The target was the Knr4/Smi1-like domain-containing protein from Bacteroidales.

Target sequence: MELEFNNKSESITAKDIADVERKNKFIFPQEIKSFLLANNGGQPNKTIYTQNSQDYVVDFFLPIKSTEFEDLTYSATITDLSDIIPNTVIPFAIDPFGNYFVFDKAEGKIYFLEMEEVALSLLASDFESFISSLKKE

Starting minibinder: MLVREAKKKLSKMLKEVKANGGDPDLIKDMKEAVKELKELENSNDKGSEDSQKRFIRVRFQFKDLMREIVREKTRGKYKIEE

The two are predicted to dock like this:
Amino acid sequence: MELEFNNKSESITAKDIADVERKNKFIFPQEIKSFLLANNGGQPNKTIYTQNSQDYVVDFFLPIKSTEFEDLTYSATITDLSDIIPNTVIPFAIDPFGNYFVFDKAEGKIYFLEMEEVALSLLASDFESFISSLKKE
Amino acid sequence: MLVREAKKKLSKMLKEVKANGGDPDLIKDMKEAVKELKELENSNDKGSEDSQKRFIRVRFQFKDLMREIVREKTRGKYKIEE
């Protein structure tokens, strides 16, 4: 396990994940489910994703549920964005500047959602590729 | 580093919202967040748990403000579509 986290939320079960899937009508890729079962949200110790000489900063991964960070959960965030972005993507993390990292429902590809222009930029082919490319700065 | 970058971005956006005659309540909230970021940037207690918690909360506020800014741009410049 190369990533470590600060400010993780409480331990969750597969049922907690399924409840979010049912409520929001999507299925997590298995690798994201496995990640969430081990790490329910939090701040990673490796934060930089670099592509085409551009750095993207991962601030917090969204928890499935959280007593401390209720407004940052998947369900809360999906609701917050429902009138802004298409329902084909699901947010899984935020950056420090008001933007999001999302995966698409269809293929599990990873995009950066730039909120000022509501624009998606492809970052990685899947979650594992995205995570394994994170670096310290 | 991140505090300074967040401050710069939010300050730029505040200028744009003001220039476009944005909602006074949004402008007030943005000013307060910029002020908090300036205080964090200039603080000397700085790796402290208190400062880290303050910065986390400001970053959460930033995403909420960004969302309101986007909604205002949509309503002010474009009609809401189905």
């Amino acid at each position: 396990m190369e990533l470590e986290f600060n400010n993780k939320s409480e331990s969750i079960t597969a049922k907690d994940i399924a409840d979010v899937e049912r409520k929001n009508k999507f299925i997590f890729p298995q690798e994201i489910k496995s990640f969430l079962l081990a790490n329910n949200g939090g701040q990673p110790n490796k934060t930089i994703y670099t592509q085409n000489s551009q750095d993207y900063v991962v601030d917090f991964f969204l928890p499935i549920k959280s007593t401390e960070f209720e407004d940052l959960t998947y369900s809360a965030t999906i609701t917050d964005l429902s009138d802004i972005i298409p329902n084909t993507v699901i947010p899984f993390a935020i950056d420090p500047f008001g933007n999001y990292f999302v995966f698409d429902k269809a293929e599990g590809k990873i995009y950066f959602l730039e909120m000022e222009e509501v624009a998606l930029s492809l970052l990685a082919s899947d979650f594992e590729s995205f995570i394994s490319s994170l670096k310290k700065e | 580093m991140l505090v300074r970058e967040a401050k710069k971005k939010l300050s730029k956006m505040l200028k744009e919202v003001k220039a476009n005659g944005g909602d006074p309540d949004l402008i007030k909230d943005m000013k307060e967040a910029v002020k908090e970021l300036k205080e964090l940037e200039n603080s000397n207690d700085k790796g402290s748990e208190d400062s880290q918690k303050r910065f986390i909360r400001v970053r959460f506020q930033f995403k909420d403000l960004m969302r309101e800014i986007v909604r205002e741009k949509t309503r002010g410049k474009y009609k809401i579509e189905e």

All structures and binding effects were computed, and none was measured.

Mutant K63D was predicted to be a worse binder than the starting design, which served as the first reference. Lys63, in the binder's helix 3, had rested against target Leu72 and Ile94, whereas aspartate only grazed them. The shorter side chain probably could not cover this hydrophobic patch, and it added negative charge near an acidic surface.

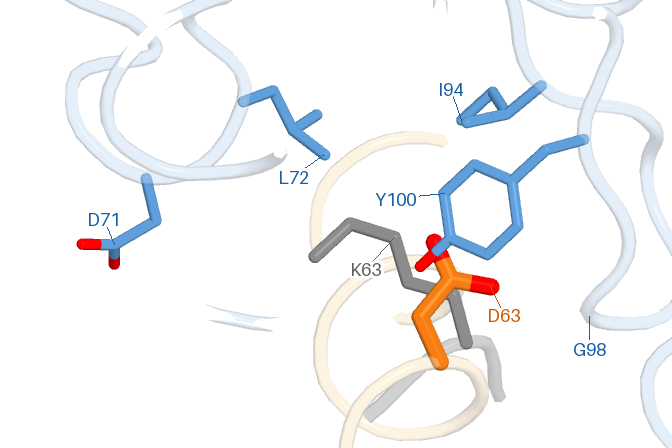
K63D with target Asp71, Leu72, Ile94, Gly98 and Tyr100, showing the old side chain in gray, the new one in orange and the target in blue. In every panel, a dashed line is a polar contact in that particular model; the discussion ignores those that don't recur across predictions.

With R67E, binding would probably be compromised. Arg67, one turn further along helix 3, had lain against target Asp80 and Ile84 and formed a salt bridge with Asp80. Glutamate touched target Leu81 and hydrogen-bonded to Tyr100, but placed a like charge beside Asp80, a repulsion that likely outweighed those gains.

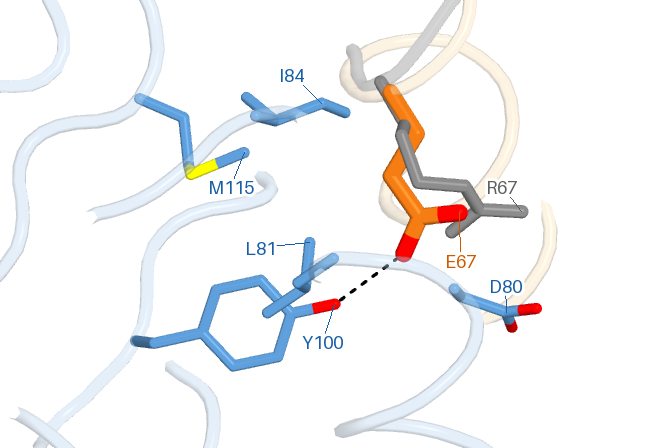
R67E with target Asp80, Leu81, Ile84, Tyr100 and Met115.

E16D/K63Y was predicted to impair binding severely. In helix 1, Asp16 withdrew from target Glu116, which Glu16 had approached. Tyr63 hydrogen-bonded to target Asp59 and met Ile94 and Gly98, but left Leu72. Binder Ala6, Ile56 and Arg59 also lost packing, suggesting that the bulky ring unsettled its surroundings, though this mutant alone could not separate the two changes.

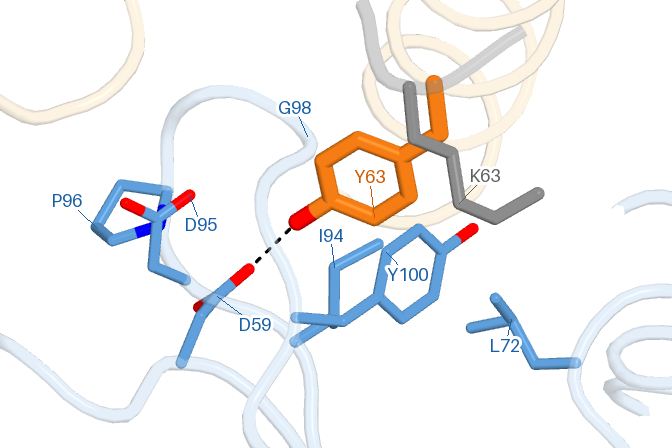
K63Y with target Asp59, Leu72, Ile94, Pro96 and Tyr100.

When E5N/R59W was introduced, predicted binding declined sharply, and the binder could not be placed reliably. In the reference, Glu5 of helix 1 touched target Phe97, while Arg59 of helix 3 lay on target Pro96 and paired with Asp59. Trading that salt bridge for a large indole was a plausible cause, but E5N may have contributed.

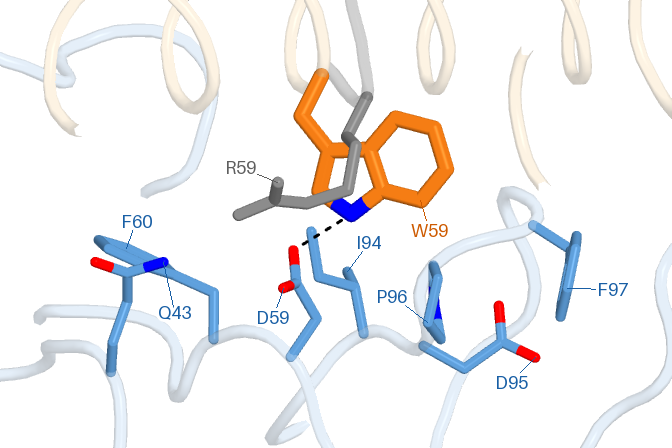
R59W with target Gln43, Asp59, Phe60, Ile94, Pro96 and Phe97.

My reading of the prediction was that V70Y left binding about unchanged. Val70 in helix 3 had contacted target Ile84 and Met115. Tyrosine kept Ile84 and exchanged Met115 for Glu117 and Val118, while binder Lys73 gained a salt bridge to Glu117. The site apparently had room for a ring without rewarding it, and valine was kept.

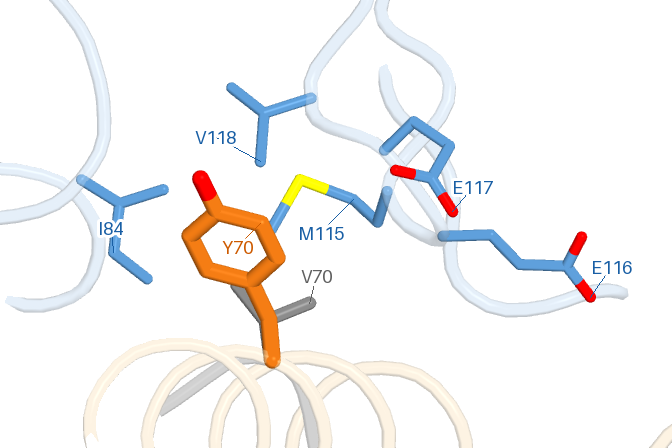
V70Y with target Ile84, Met115, Glu116, Glu117 and Val118.

Mutant R67H had lower predicted affinity than the reference. Histidine packed against target Leu81, Ile84 and Tyr100 and hydrogen-bonded to the tyrosine, and binder Lys9 paired with target Glu116. The salt bridge to Asp80 was gone, however. As with glutamate, a polar side chain bonded to Tyr100 seemed a poor exchange for arginine.

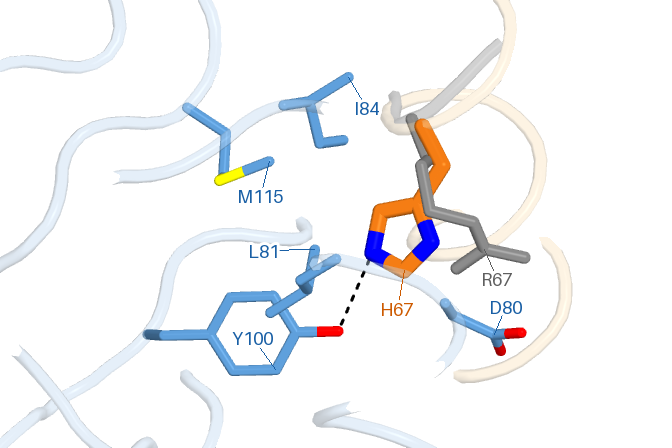
R67H with target Asp80, Leu81, Ile84, Tyr100 and Met115.

K73Y probably made a worse binder. Lys73 in helix 3 had only brushed target Glu116, and tyrosine found no lasting partner. So little contact did not explain the decline, although losing a positive charge near target Glu116 and Glu117 may have mattered.

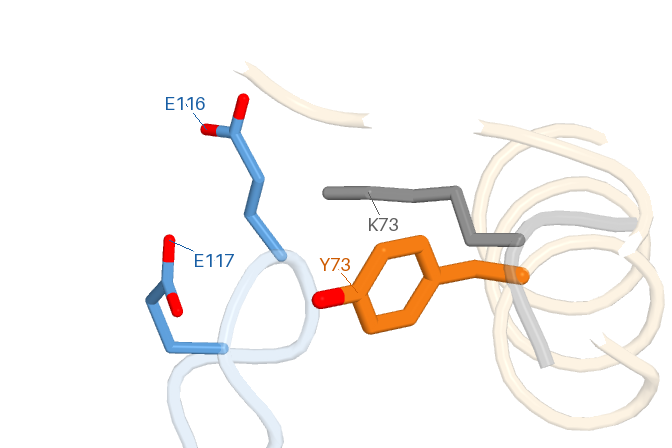
K73Y with target Glu116 and Glu117.

If E16D were made alone, binding would probably be essentially untouched. The shorter acid again moved away from target Glu116, so that repulsion seemed to cost little, and the change was not kept. This pointed to K63Y as the likely source of the large loss in E16D/K63Y.

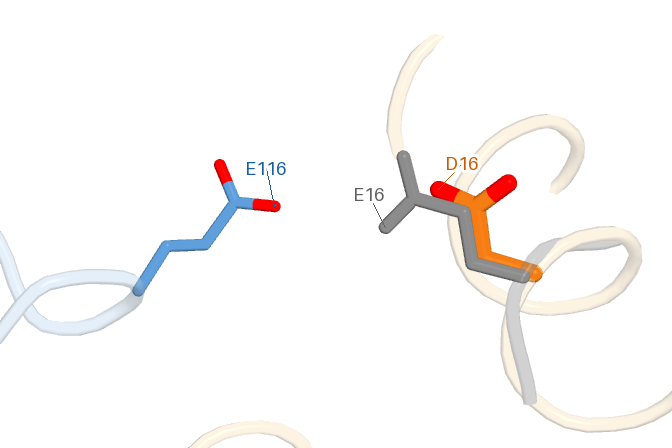
E16D with target Glu116.

R59V/V70A probably impaired binding. Val59 touched target Ile94 and Pro96 but could not pair with Asp59, while Ala70 still reached Ile84 and Met115. Binder Lys63 gained a salt bridge to target Asp80, and binder Phe60 lost part of its packing. Both mutants lacking Arg59 had fared badly, consistent with a useful salt bridge there, though each carried a second change.

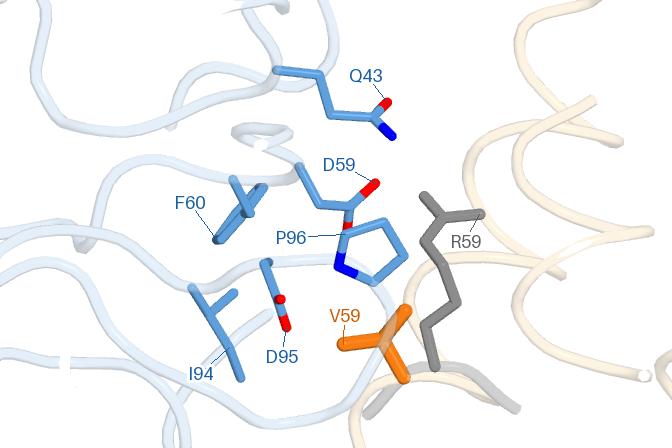
R59V with target Gln43, Asp59, Phe60, Ile94 and Pro96.

When F60L was introduced, modelled binding improved, and this mutant became the reference. The binder's Phe60, in helix 3, had contacted the target's Phe60, Phe69, Leu72 and Ile94. Leucine retained only Phe69 and Leu72, so added contact was not the explanation. A smaller hydrophobic side chain may have let the helix settle more comfortably. Binder Asp64 also moved away from target Asp71, but that had happened in unimproved mutants too.

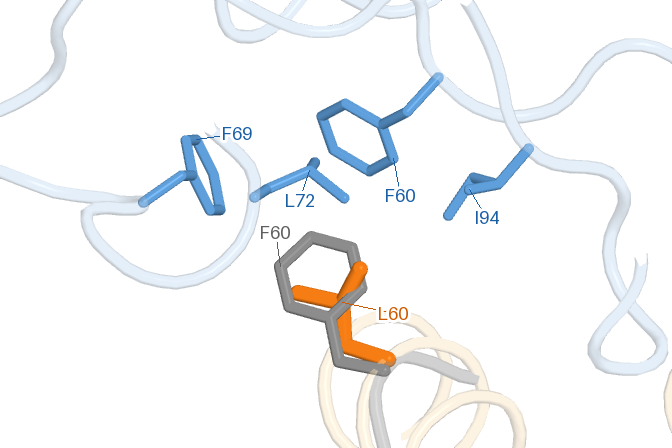
F60L with target Phe60, Phe69, Leu72 and Ile94.

I took from the prediction that L60P/K73I weakened binding greatly, leaving no dependable bound structure. In the new reference, Leu60 lay against target Phe69 and Leu72, and Lys73 hydrogen-bonded to the backbone of target Glu116. Proline lacks the amide hydrogen a helix needs and probably distorted helix 3, while isoleucine could not supply lysine's hydrogen bond. Their shares of the loss remained unknown.

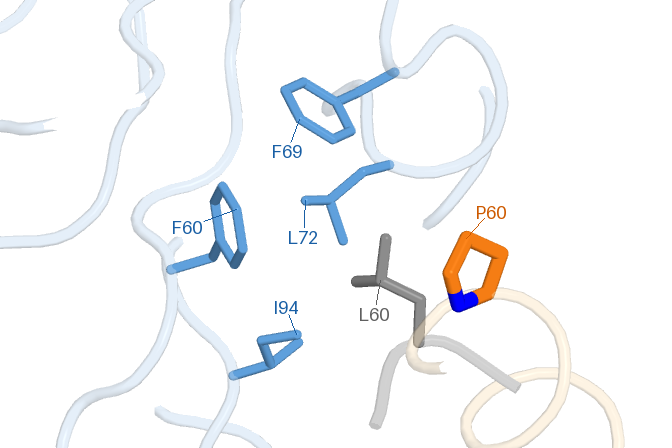
L60P, laid onto the earlier design's pose, with target Phe60, Phe69, Leu72 and Ile94.

For mutant F62P, predicted affinity was far lower, again without a credible binding pose. Phe62 had packed against target Phe97. Proline removed that aromatic contact and, probably more seriously, interrupted the helix carrying most of the interface.

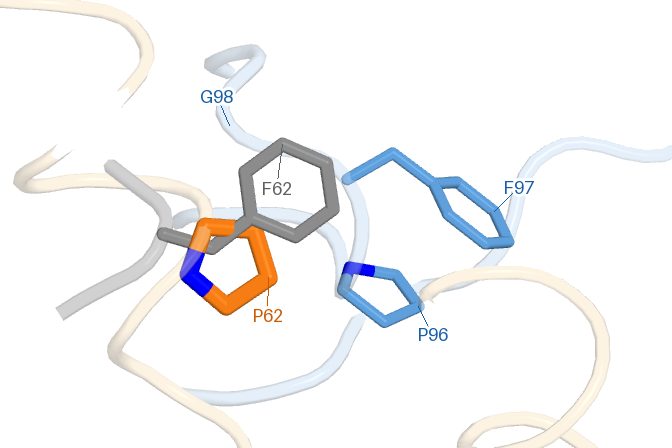
F62P with target Pro96, Phe97 and Gly98.

F62L was probably a neutral change and was not kept. Leucine only skimmed target Pro96, Phe97 and Gly98. Binder Lys9 gained a hydrogen bond to the Phe97 backbone, while binder Met66 lost contact with target Glu116. The ring at 62 thus looked dispensable, supporting helix disruption as the trouble with proline.

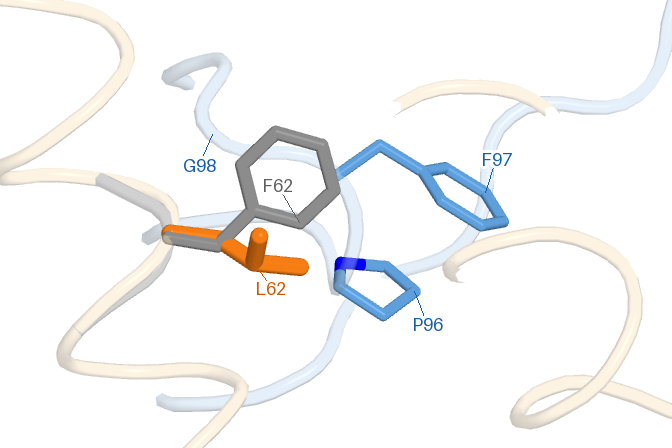
F62L with target Pro96, Phe97 and Gly98.

With E5R, binding would probably be improved, and this mutant became the reference, carrying F60L with it. Arginine packed against target Phe97 as glutamate had, and binder Lys9 gained the hydrogen bond to that residue's backbone. The same bond had appeared in the neutral F62L, so the charge reversal seemed the better explanation. Arginine suits an acidic target and can lie favorably against an aromatic ring.

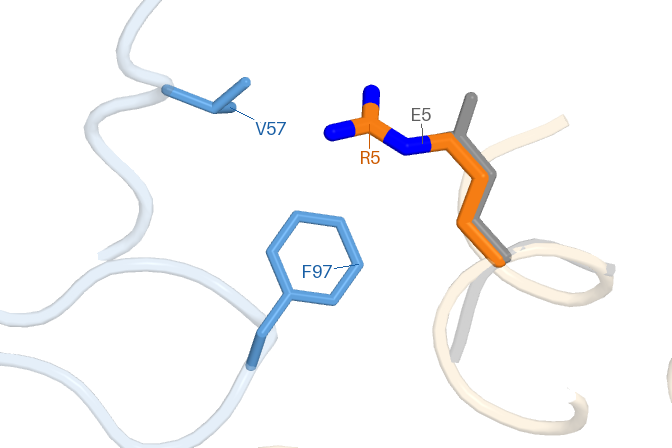
E5R with target Val57 and Phe97.

F62W was predicted to impair binding severely. Tryptophan still contacted target Phe97, but binder Lys9 lost its hydrogen bond to the Phe97 backbone. The contacts hardly explained so large a drop. Since the smaller leucine had been tolerated, the indole may have crowded the place where helices 1 and 3 met this target loop.

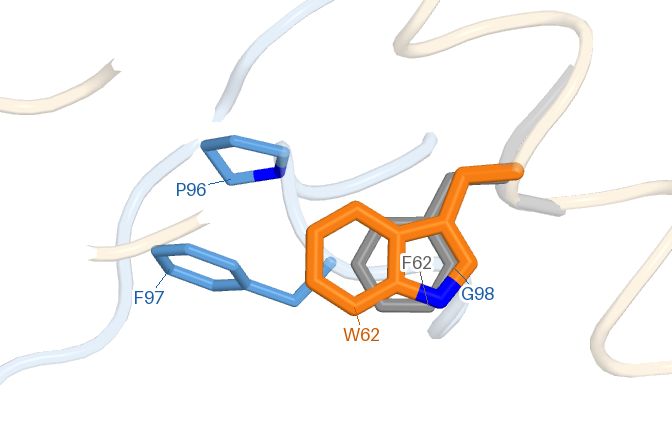
F62W with target Pro96, Phe97 and Gly98.

When R5F/K63L was introduced, computed binding fell steeply. Phe5 still touched target Phe97. Leu63 contacted target Ile94, Gly98 and Tyr100 but gave up Leu72, and binder Leu60 lost target Phe69. New polar contacts from binder Lys53 to target Asn7 and Glu68 evidently did not compensate. Neither change could be blamed alone, but both removed positive charge, and every replacement of Lys63 had loosened its hold on Leu72.

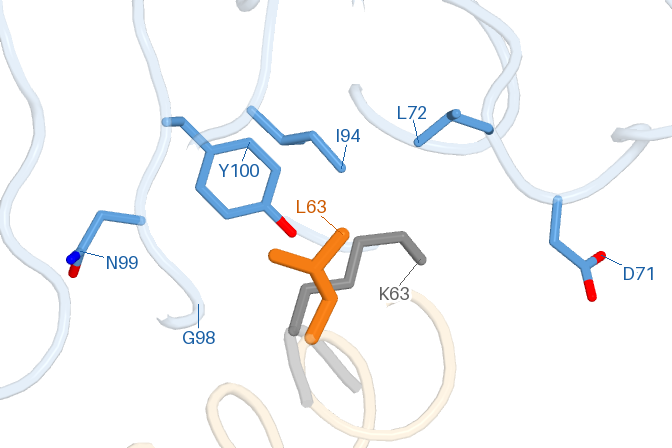
K63L with target Asp71, Leu72, Ile94, Gly98, Asn99 and Tyr100.

My reading of the prediction was that I56F/R67I strengthened binding, and both changes were kept. In helix 3, Phe56 preserved isoleucine's contacts with target Gln43 and Phe60 and added Phe69, which binder Leu60 relinquished. Ile67 retained target Leu81 but lost Ile84 and the Asp80 salt bridge, while binder Arg71 moved against Ile84. Aromatic packing at 56 may have helped, and a nonpolar residue may have suited Leu81 better than glutamate or histidine had. Neither change was isolated, but the Asp80 salt bridge was evidently not essential in this combination.

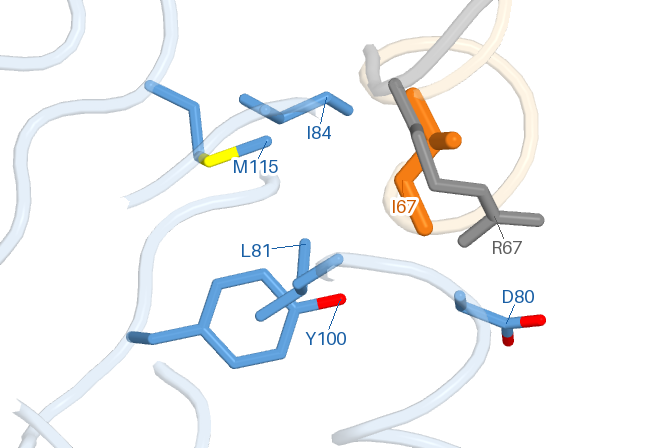
R67I with target Asp80, Leu81, Ile84, Tyr100 and Met115.

The best design overall was E5R/I56F/F60L/R67I, predicted to bind far better than the starting minibinder through a confidently modelled interface.

Final sequence: MLVRRAKKKLSKMLKEVKANGGDPDLIKDMKEAVKELKELENSNDKGSEDSQKRFFRVRLQFKDLMIEIVREKTRGKYKIEE

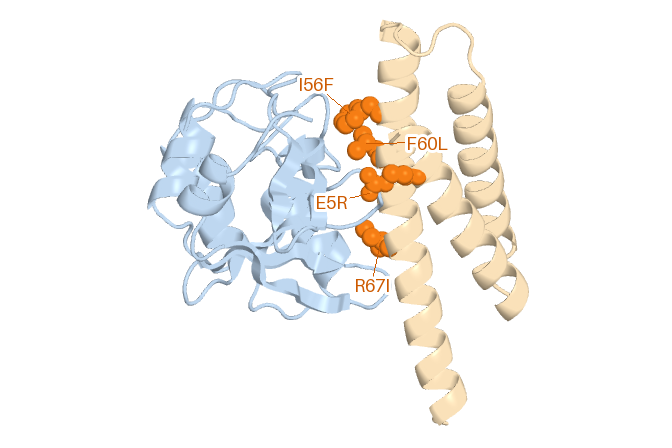
The whole final complex, with the target in pale blue, the binder in pale orange and the side chains that differ from the start as orange spheres.

Taken together, the predictions favored an unbroken helix 3 laying hydrophobic side chains along the target. These were phenylalanine at binder position 56 against target Phe60 and Phe69, leucine at 60 against Leu72, and isoleucine at 67 against Leu81, with 56 and 67 supported only as a pair. Binder Met66 and Val70, left as they began, covered target Met115, and position 70 also tolerated tyrosine. Target Phe97 was surrounded by binder Leu2, Arg5, Ala6 and Lys9 from helix 1, together with position 62, where phenylalanine or leucine served.

The predictions also favored long, positive side chains around this acidic target: arginine at 5, Arg59 paired with target Asp59, Lys63 across target Leu72 and Ile94, and Lys73 near target Glu116. Binder Arg71 paired with target Asp83, though it was never varied. The changes to avoid were proline in helix 3, tryptophan at 62, aspartate or tyrosine at 63, glutamate or histidine at 67, tyrosine at 73 and, less certainly, leucine at 63 or the loss of Arg59.